The target was a bacterial plasmid maintenance system killer protein.

Target sequence: MHILYQTNWLKKACMNAAIARRLWGAPCAAKLAQRLDELEAAYVLADIRNLPGPKCHELAGSMSGMLSVHLSGGLRLVFEPADAIPPRKPDGGLDWTKVTAIRLLKVVDYH

Starting nanobody, numbered sequentially along the chain: QLQLQESGPGLVKPSETLSLTCTVSGGSVSSEYYYWGWIRQPPGKGLEWIGHIAQDGITRYNPSLENRVTISVDTSKNQFSLKLSSVTAADTAVYYCARADLRYVSTDLYDYRGQGTLVTVSS

Folding the sequences together gives this model.
Amino acid sequence: MHILYQTNWLKKACMNAAIARRLWGAPCAAKLAQRLDELEAAYVLADIRNLPGPKCHELAGSMSGMLSVHLSGGLRLVFEPADAIPPRKPDGGLDWTKVTAIRLLKVVDYH
Amino acid sequence: QLQLQESGPGLVKPSETLSLTCTVSGGSVSSEYYYWGWIRQPPGKGLEWIGHIAQDGITRYNPSLENRVTISVDTSKNQFSLKLSSVTAADTAVYYCARADLRYVSTDLYDYRGQGTLVTVSS
């Protein structure tokens, strides 16, 4: 998929291993690099659902409309669909088979 | 010390536009480390994400609110704003402005929010 970043600083932090290790720790930084490779290699968001490690799911509440993938420990990478018109199923839910671009938002400690 | 303060009318008539402003003090709306959001809590319900804006002006909105939402930034006043058009009674809620600081890990996307302001939609 095409990966966008909410800010230029976030892009630098995600793409620089030394910065990522300083911010999130070495295990999380290594998983982040793996998650970015997996997300980039995926054709659509639905392809990530087939991978056991990411535990990709939609979020609720103050993060409704966003998704996350697991990193290390309680840490998760939060992102959103970046398609100009987010694709929907007939029931109104997000159509994961049609999401081709995402925007990364933040690393959170979500339980 | 960072402070976020919501301001705007507490009462809005149906079909009109809800307009809120968040005034930021102790920080800059144009910082590359931040993006800014709006969340709300309808009476007796959980928190709902409305949308956010980054310092480069890129916006993202909750699909359930569709084309009714506009979020903007005024760097000269160090403010960001929400406009929600065509309101109904379902838009009655406490509205919060919020900050995401990308340098820090937090339990939620937003690591700081204002006190909130009640907006009632009533004839």
């Amino acid at each position: 998929m095409h990966i966008l970043y909410q800010t230029n600083w976030l892009k630098k932090a995600c793409m620089n291993a030394a910065i990522a290790r300083r911010l999130w720790g070495a295990p999380c930084a290594a998983k982040l690099a793996q998650r970015l490779d997996e997300l980039e290699a995926a054709y659509v968001l639905a392809d990530i659902r087939n991978l056991p490690g990411p535990k990709c799911h939609e979020l609720a509440g103050s993060m409704s409309g966003m998704l996350s993938v697991h990193l290390s420990g309680g840490l998760r990478l939060v992102f959103e669909p970046a398609d100009a018109i987010p694709p929907r199923k007939p029931d109104g839910g997000l159509d994961w088979t049609k999401v081709t671009a995402i925007r990364l938002l933040k690393v959170v400690d979500y339980h | 010390q960072l402070q976020l303060q919501e301001s705007g009318p507490g009462l809005v008539k149906p079909s009109e536009t809800l307009s809120l402003t968040c005034t930021v003090s102790g920080g800059s709306v144009s910082s590359e480390y931040y993006y800014w959001g709006w969340i709300r809590q309808p009476p007796g319900k959980g928190l709902e994400w409305i949308g956010h804006i980054a310092q480069d002006g890129i916006t993202r909105y909750n699909p359930s609110l569709e084309n009714r939402v506009t979020i903007s930034v005024d760097t000269s006043k160090n403010q960001f704003s929400l406009k929600l058009s065509s309101v109904t009674a379902a838009d009655t809620a406490v509205y919060y402005c919020a900050r995401a600081d990308l340098r820090y890990v937090s339990t939620d996307l937003y690591d700081y929010r204002g006190q909130g302001t009640l907006v009632t939609v009533s004839s």

All structures and binding effects described here were computed rather than measured, and each outcome reflects how a structure prediction model judged the interface.

## Design 1: Y33I

The CDR1 swap Y33I left predicted binding about the same. The binder's Y33 had rested against target W9, and isoleucine did likewise, so an aliphatic group could apparently stand in for the ring in this setting. New contacts from binder I39, N62 and P63 to target S62, S64 and P86, respectively, brought no net advantage. The starting nanobody remained the reference, the best design so far and the basis for the next swap.

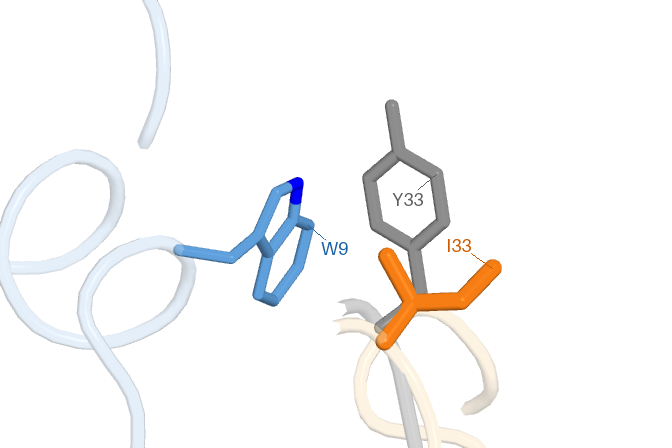
The Y33I swap beside target W9, with the old side chain in gray, the new one in orange and the target in blue. These views use one predicted model apiece and draw its polar contacts as dashes; only those that persist from model to model count as bonds in the text.

## Design 2: A100S/Y110F

Together, the CDR3 swaps A100S/Y110F gave a predicted gain. The binder's A100 had only grazed target K106, whereas serine formed a hydrogen bond with it. Neither tyrosine nor phenylalanine at binder position 110 made a steady target contact, and elsewhere binder R60 settled against target P86.

A small hydroxyl group is a good partner for lysine, which makes the new bond a plausible source of the gain, although the two swaps were not tested separately. Both were carried forward in the new reference.

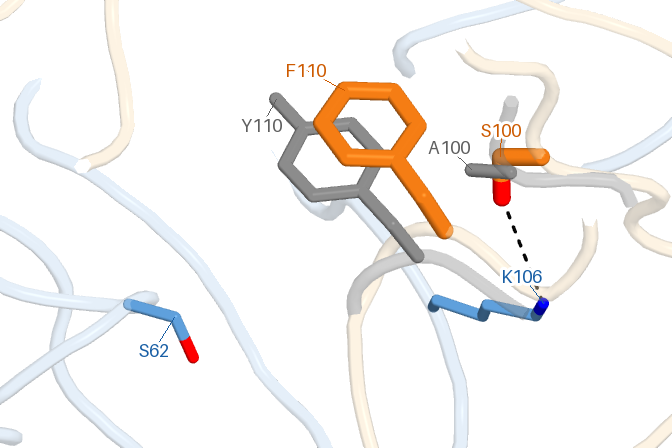
The A100S/Y110F swaps, shown with target S62 and K106.

## Design 3: R103F

A large predicted loss followed R103F in the binder's CDR3. Arginine had lain against target W9, an arrangement that suits its long chain and flat, charged tip. The variant could not be placed on the target with confidence, so its contacts were unknown. A rigid phenyl ring may have been unable to reproduce the reach or charge of arginine.

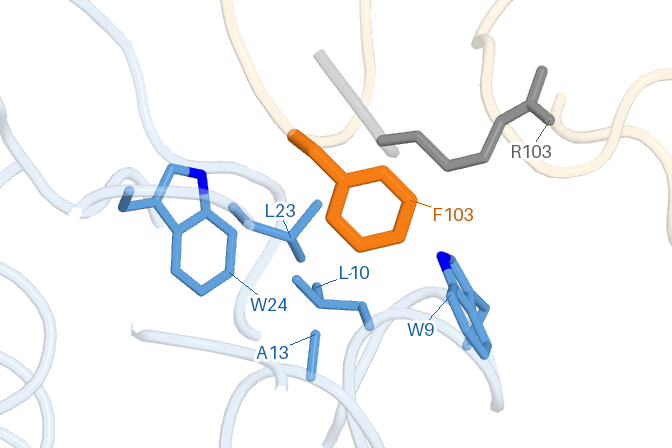
The binder's R103F swap near target W9, L10, A13, L23 and W24.

## Design 4: L102S

L102S, one position earlier in CDR3, caused a large predicted loss. Leucine had fitted against target T7, W9 and K106, joining two stretches that lie far apart in the target's sequence. With serine, no reliable complex emerged. The short polar side chain probably could not replace the nonpolar surface that leucine had supplied.

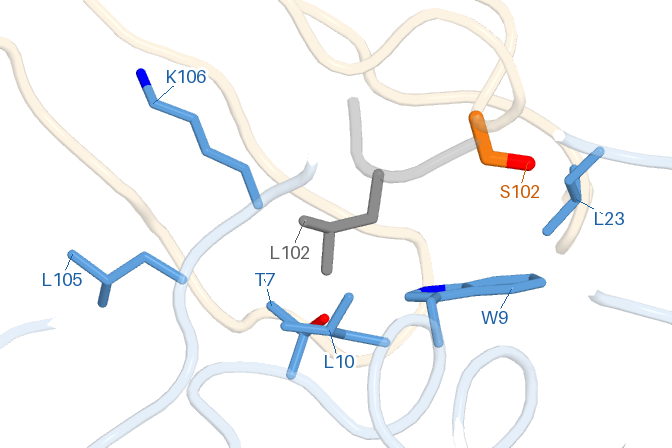
The L102S swap among target residues including T7, W9 and K106.

## Design 5: S106V

The CDR3 swap S106V produced a steep predicted loss. The binder's S106 had hydrogen-bonded to target K106, while its backbone paired with that of target D109. Valine has no hydroxyl and branches close to the main chain, so it may have removed one interaction and crowded the other. The modelled pose was too uncertain to confirm either effect.

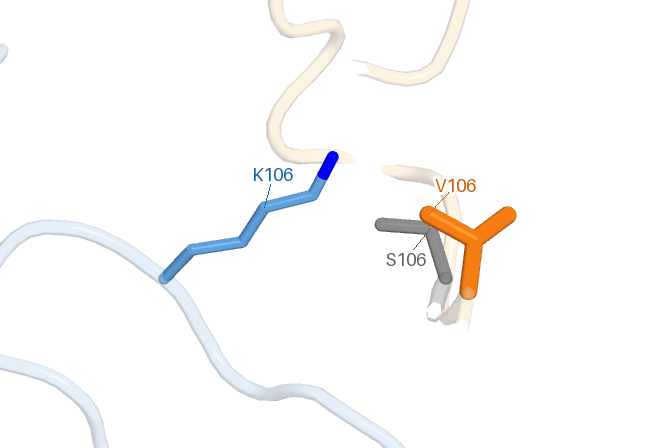
The binder's S106V swap next to target K106.

## Design 6: L109M

Predicted binding was essentially unchanged by L109M in CDR3. Leucine had nestled against target M63, M66, V78 and L105. Methionine kept most of this packing, traded target V78 for K106, and preserved the backbone hydrogen bond to that lysine.

Other contacts shifted: binder I58 and R60 engaged target Q6, while binder E32 and D101 lost their backbone hydrogen bonds. Binder R60 also left target P86 and approached the like charge of target R103. The nonpolar patch seemed to accept either side chain, and the reference kept leucine.

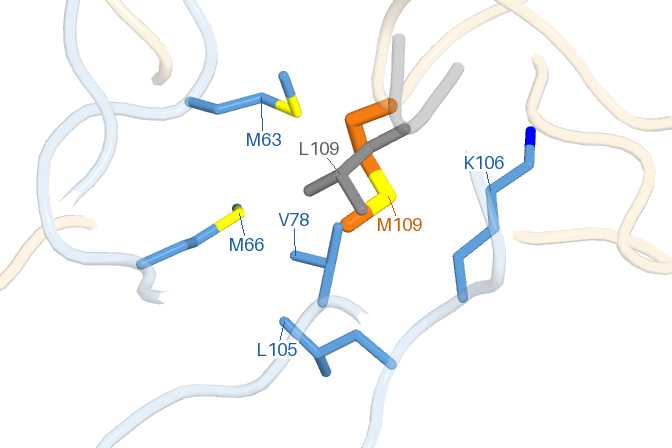
The L109M swap with target M63, M66, V78, L105 and K106.

## Design 7: S100L

Replacing the recently introduced serine through S100L led to a large predicted loss. Serine had hydrogen-bonded to target K106, which a leucine side chain cannot do, and the variant had no dependable binding pose. Alanine had also lacked that bond yet allowed a complex, so the added bulk was the likelier cause of so large an effect.

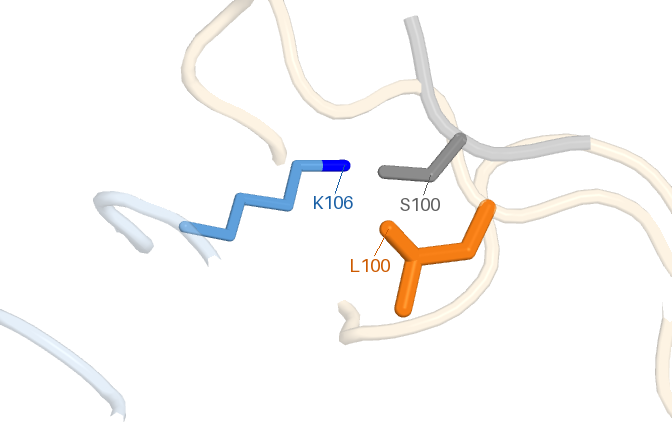
The S100L swap beside target K106.

## Design 8: L102I/V105Q

The CDR3 pair L102I/V105Q brought a large predicted loss. Isoleucine retained leucine's contacts with target T7 and W9 but touched L10 in place of K106. The binder's V105 had sat against target V108 and D109, whereas glutamine lay against target W24 and L75 and hydrogen-bonded to the backbone of L23.

Among the wider changes, binder E32 lost its backbone bond to target T7, and binder L109 lost contact with target L105. The new contacts apparently did not make up for the old ones, but the loss could not be assigned to either swap alone.

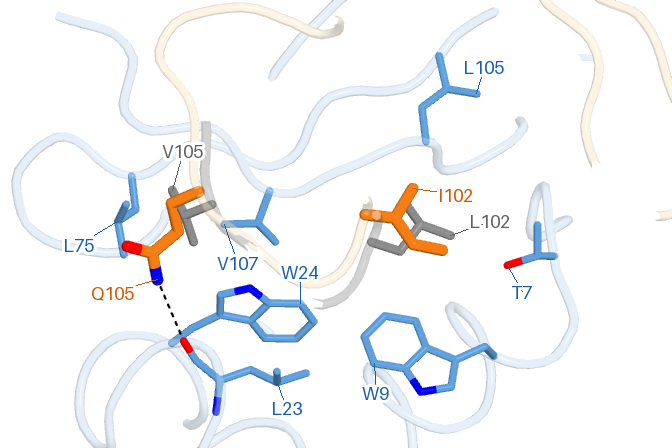
The L102I/V105Q swaps among target residues including T7, W9, L23, W24 and L75.

## Design 9: Y34V/S100I

Combining CDR1 and CDR3 swaps in Y34V/S100I resulted in a large predicted loss. The binder's Y34 had only brushed target T7, while its S100 had bonded to target K106. No trustworthy arrangement was found for the variant. The result agreed with S100L in suggesting little room at position 100, although removal of the tyrosine could also have contributed.

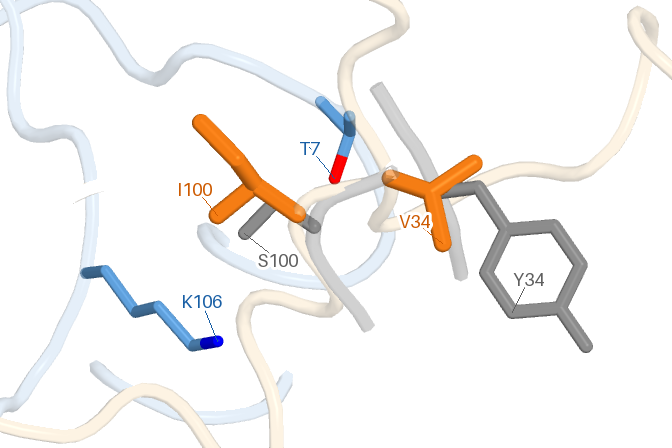
The Y34V/S100I variant laid onto the earlier design's pose, with target T7 and K106.

## Design 10: R103L

With R103L in the binder, the outcome was a predicted loss. Leucine still lay against target W9, as arginine had. However, binder S100 lost its hydrogen bond to target K106 and binder R60 left target P86, while binder P63 gained a contact with target R88.

Leucine was less damaging than phenylalanine, but neither matched arginine. This suggested that nonpolar contact alone was insufficient, perhaps because a positive charge interacts favorably with the tryptophan ring.

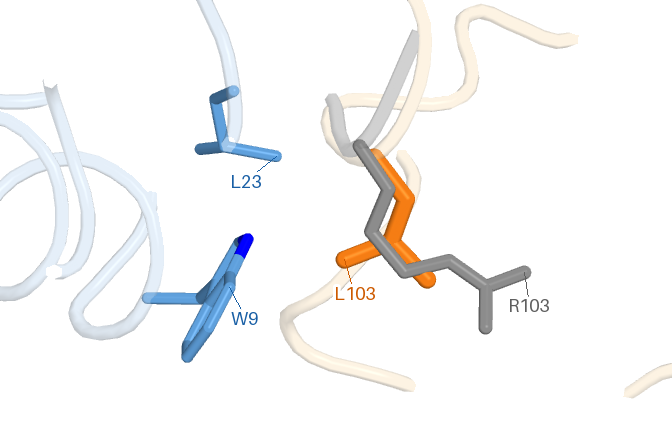
The binder's R103L swap near target W9 and L23.

## Design 11: Y35L/Y104N

Y35L/Y104N yielded neither a clear predicted gain nor a loss. In CDR1, Y35 had touched target Q6 and hydrogen-bonded to the backbone of target L105, and leucine kept only the Q6 contact. In CDR3, asparagine skimmed target K106 and V107 as lightly as tyrosine had. Neither tyrosine appeared essential, though opposing effects of the two swaps could have cancelled. The reference stayed as it was.

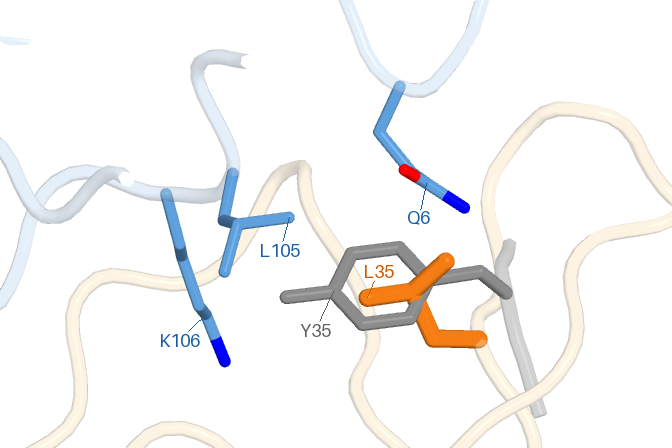
The Y35L swap with target Q6, L105 and K106.

## Design 12: Y35F

Removing only the hydroxyl, through Y35F, gave a predicted gain. Phenylalanine stayed against target Q6 and gave up the hydrogen bond to the backbone of target L105. Binder L109 also lost its backbone bond to target K106.

These contact losses did not explain the improvement. One possibility is that the hydroxyl's bond had not repaid the cost of taking it out of water. Y35F joined A100S/Y110F in the reference.

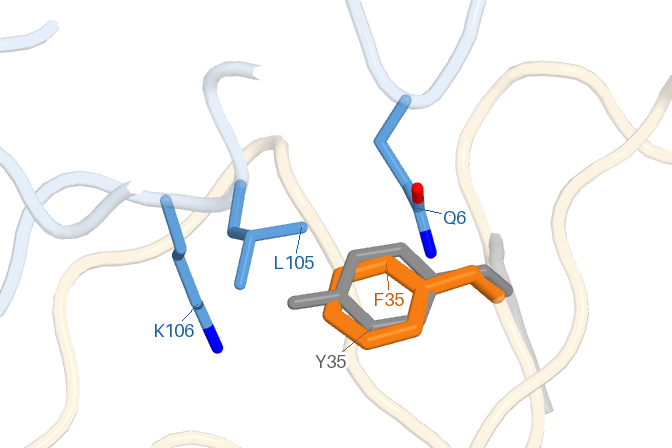
The Y35F swap with target Q6, L105 and K106.

## Design 13: L102S

Repeated on the updated reference, L102S again caused a large predicted loss. Leucine had still been in contact with target T7, W9 and K106, and the serine variant once more lacked a credible pose. The same result in both backgrounds strengthened the inference that this site needed a substantial nonpolar side chain.

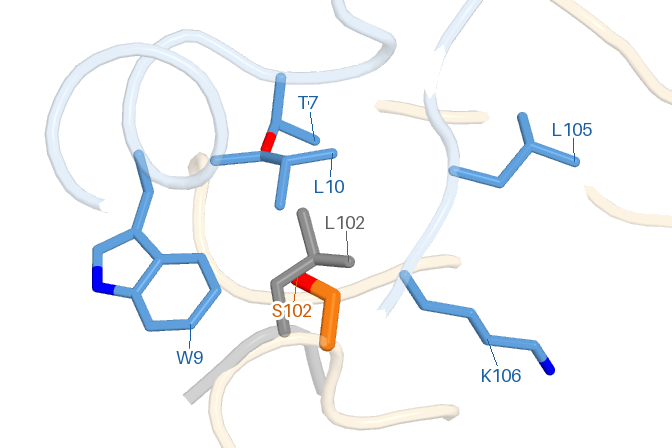
The L102S swap with target T7, W9, L10, L105 and K106.

## Design 14: A54T

The CDR2 swap A54T made little difference to predicted binding. Both alanine and threonine rested on target Q6. Binder H52 gained a hydrogen bond to that glutamine, while binder E32 ceased to touch target W9. There seemed to be room for a slightly larger, more polar residue but no net benefit, and alanine was retained.

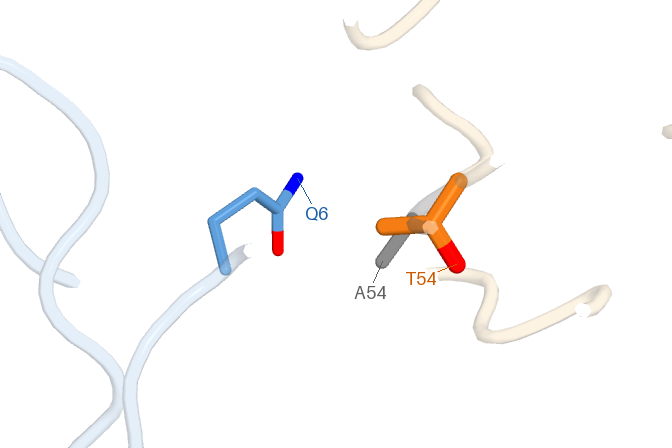
The A54T swap beside target Q6.

## Design 15: Y33I

Y33I, made this time on the reference containing Y35F/A100S/Y110F, produced a large predicted loss. Tyrosine had still lain against target W9, but the isoleucine variant could no longer be positioned reliably. The contacts did not reveal why a swap that was neutral in the starting nanobody was now so costly. The intervening swaps may have made CDR1 more dependent on this ring, or the difference may partly reflect variability in the prediction.

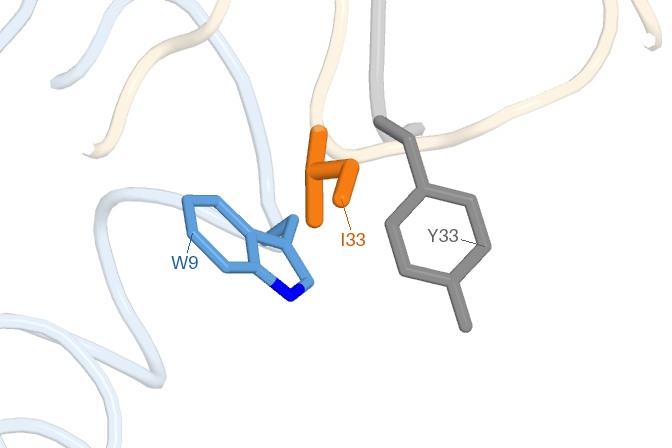
The Y33I swap beside target W9.

## Design 16: V105N

A predicted loss accompanied V105N in CDR3. Valine had been seated against target V108 and D109, whereas asparagine hydrogen-bonded to target W24 and touched target L75. Binder L109 regained its backbone bond to target K106. Glutamine had made a similar move in design 8, which suggested that an amide here found new partners at the expense of more useful packing.

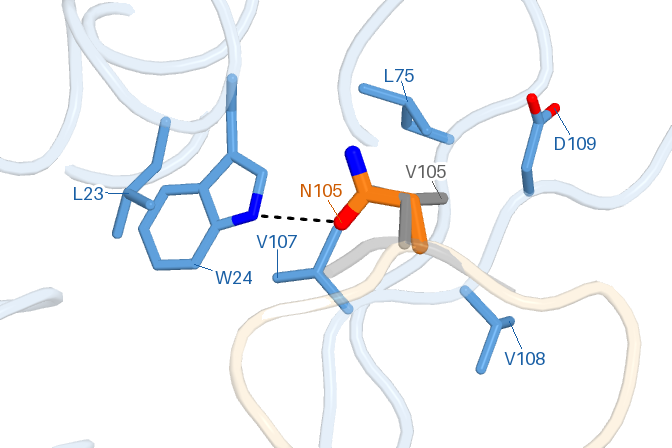
The V105N swap among target residues including W24, L75, V108 and D109.

## Design 17: Y104I

The CDR3 swap Y104I delivered a predicted gain. Like tyrosine, isoleucine made only glancing contact with target K106 and V107, so direct packing offered no explanation. The backbone hydrogen bond from binder L109 to target K106 returned, possibly because the branched residue favored a better loop shape. The swap was kept.

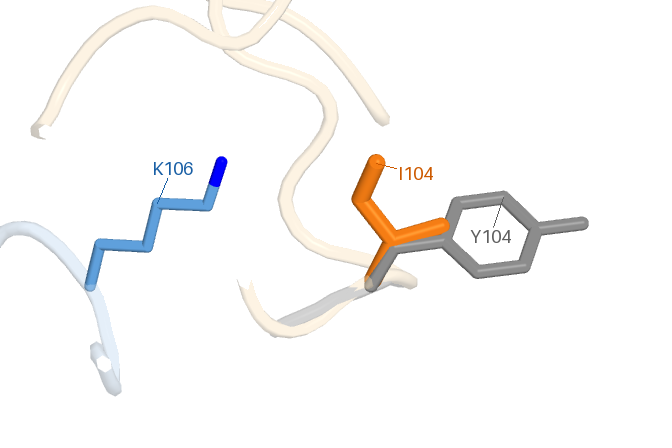
The Y104I swap near target K106.

## The final design and the target's preferences

Design 17 was the best overall. It carried Y35F/A100S/Y104I/Y110F, had a confidently modelled interface, and showed a large predicted gain over the starting nanobody.

Final sequence: QLQLQESGPGLVKPSETLSLTCTVSGGSVSSEYYFWGWIRQPPGKGLEWIGHIAQDGITRYNPSLENRVTISVDTSKNQFSLKLSSVTAADTAVYYCARSDLRIVSTDLFDYRGQGTLVTVSS

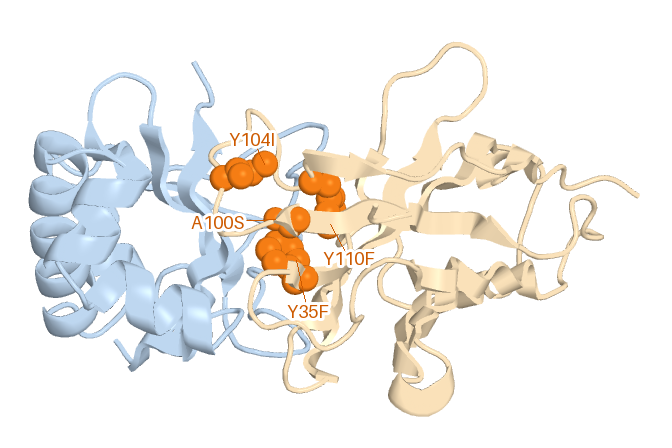
The whole final complex, with the target in pale blue, the binder in pale orange and the side chains that differ from the start as orange spheres.

The predictions favored a binder that surrounded target K106 with polar partners from CDR3: small hydroxyl side chains at S100 and S106, a salt bridge from D111, and backbone hydrogen bonds from D101 and L109. Target W9 was best served by the binder's aromatic Y33, nonpolar L102 and positively charged R103. Leucine or methionine at binder position 109 covered target M63 and M66, and a compact valine at binder position 105 suited target V108 and D109. Binder H52 and R60 engaged target E80 through a hydrogen bond and a salt bridge, although neither was varied.

Around this core, the predictions preferred phenylalanine at binder position 35 and isoleucine at 104. They disfavored bulky residues at binder position 100, serine at 102, nonpolar replacements for arginine at 103, amides at 105 and valine at 106. Isoleucine at binder position 33 was tolerated only in the starting background, leaving tyrosine the safer choice.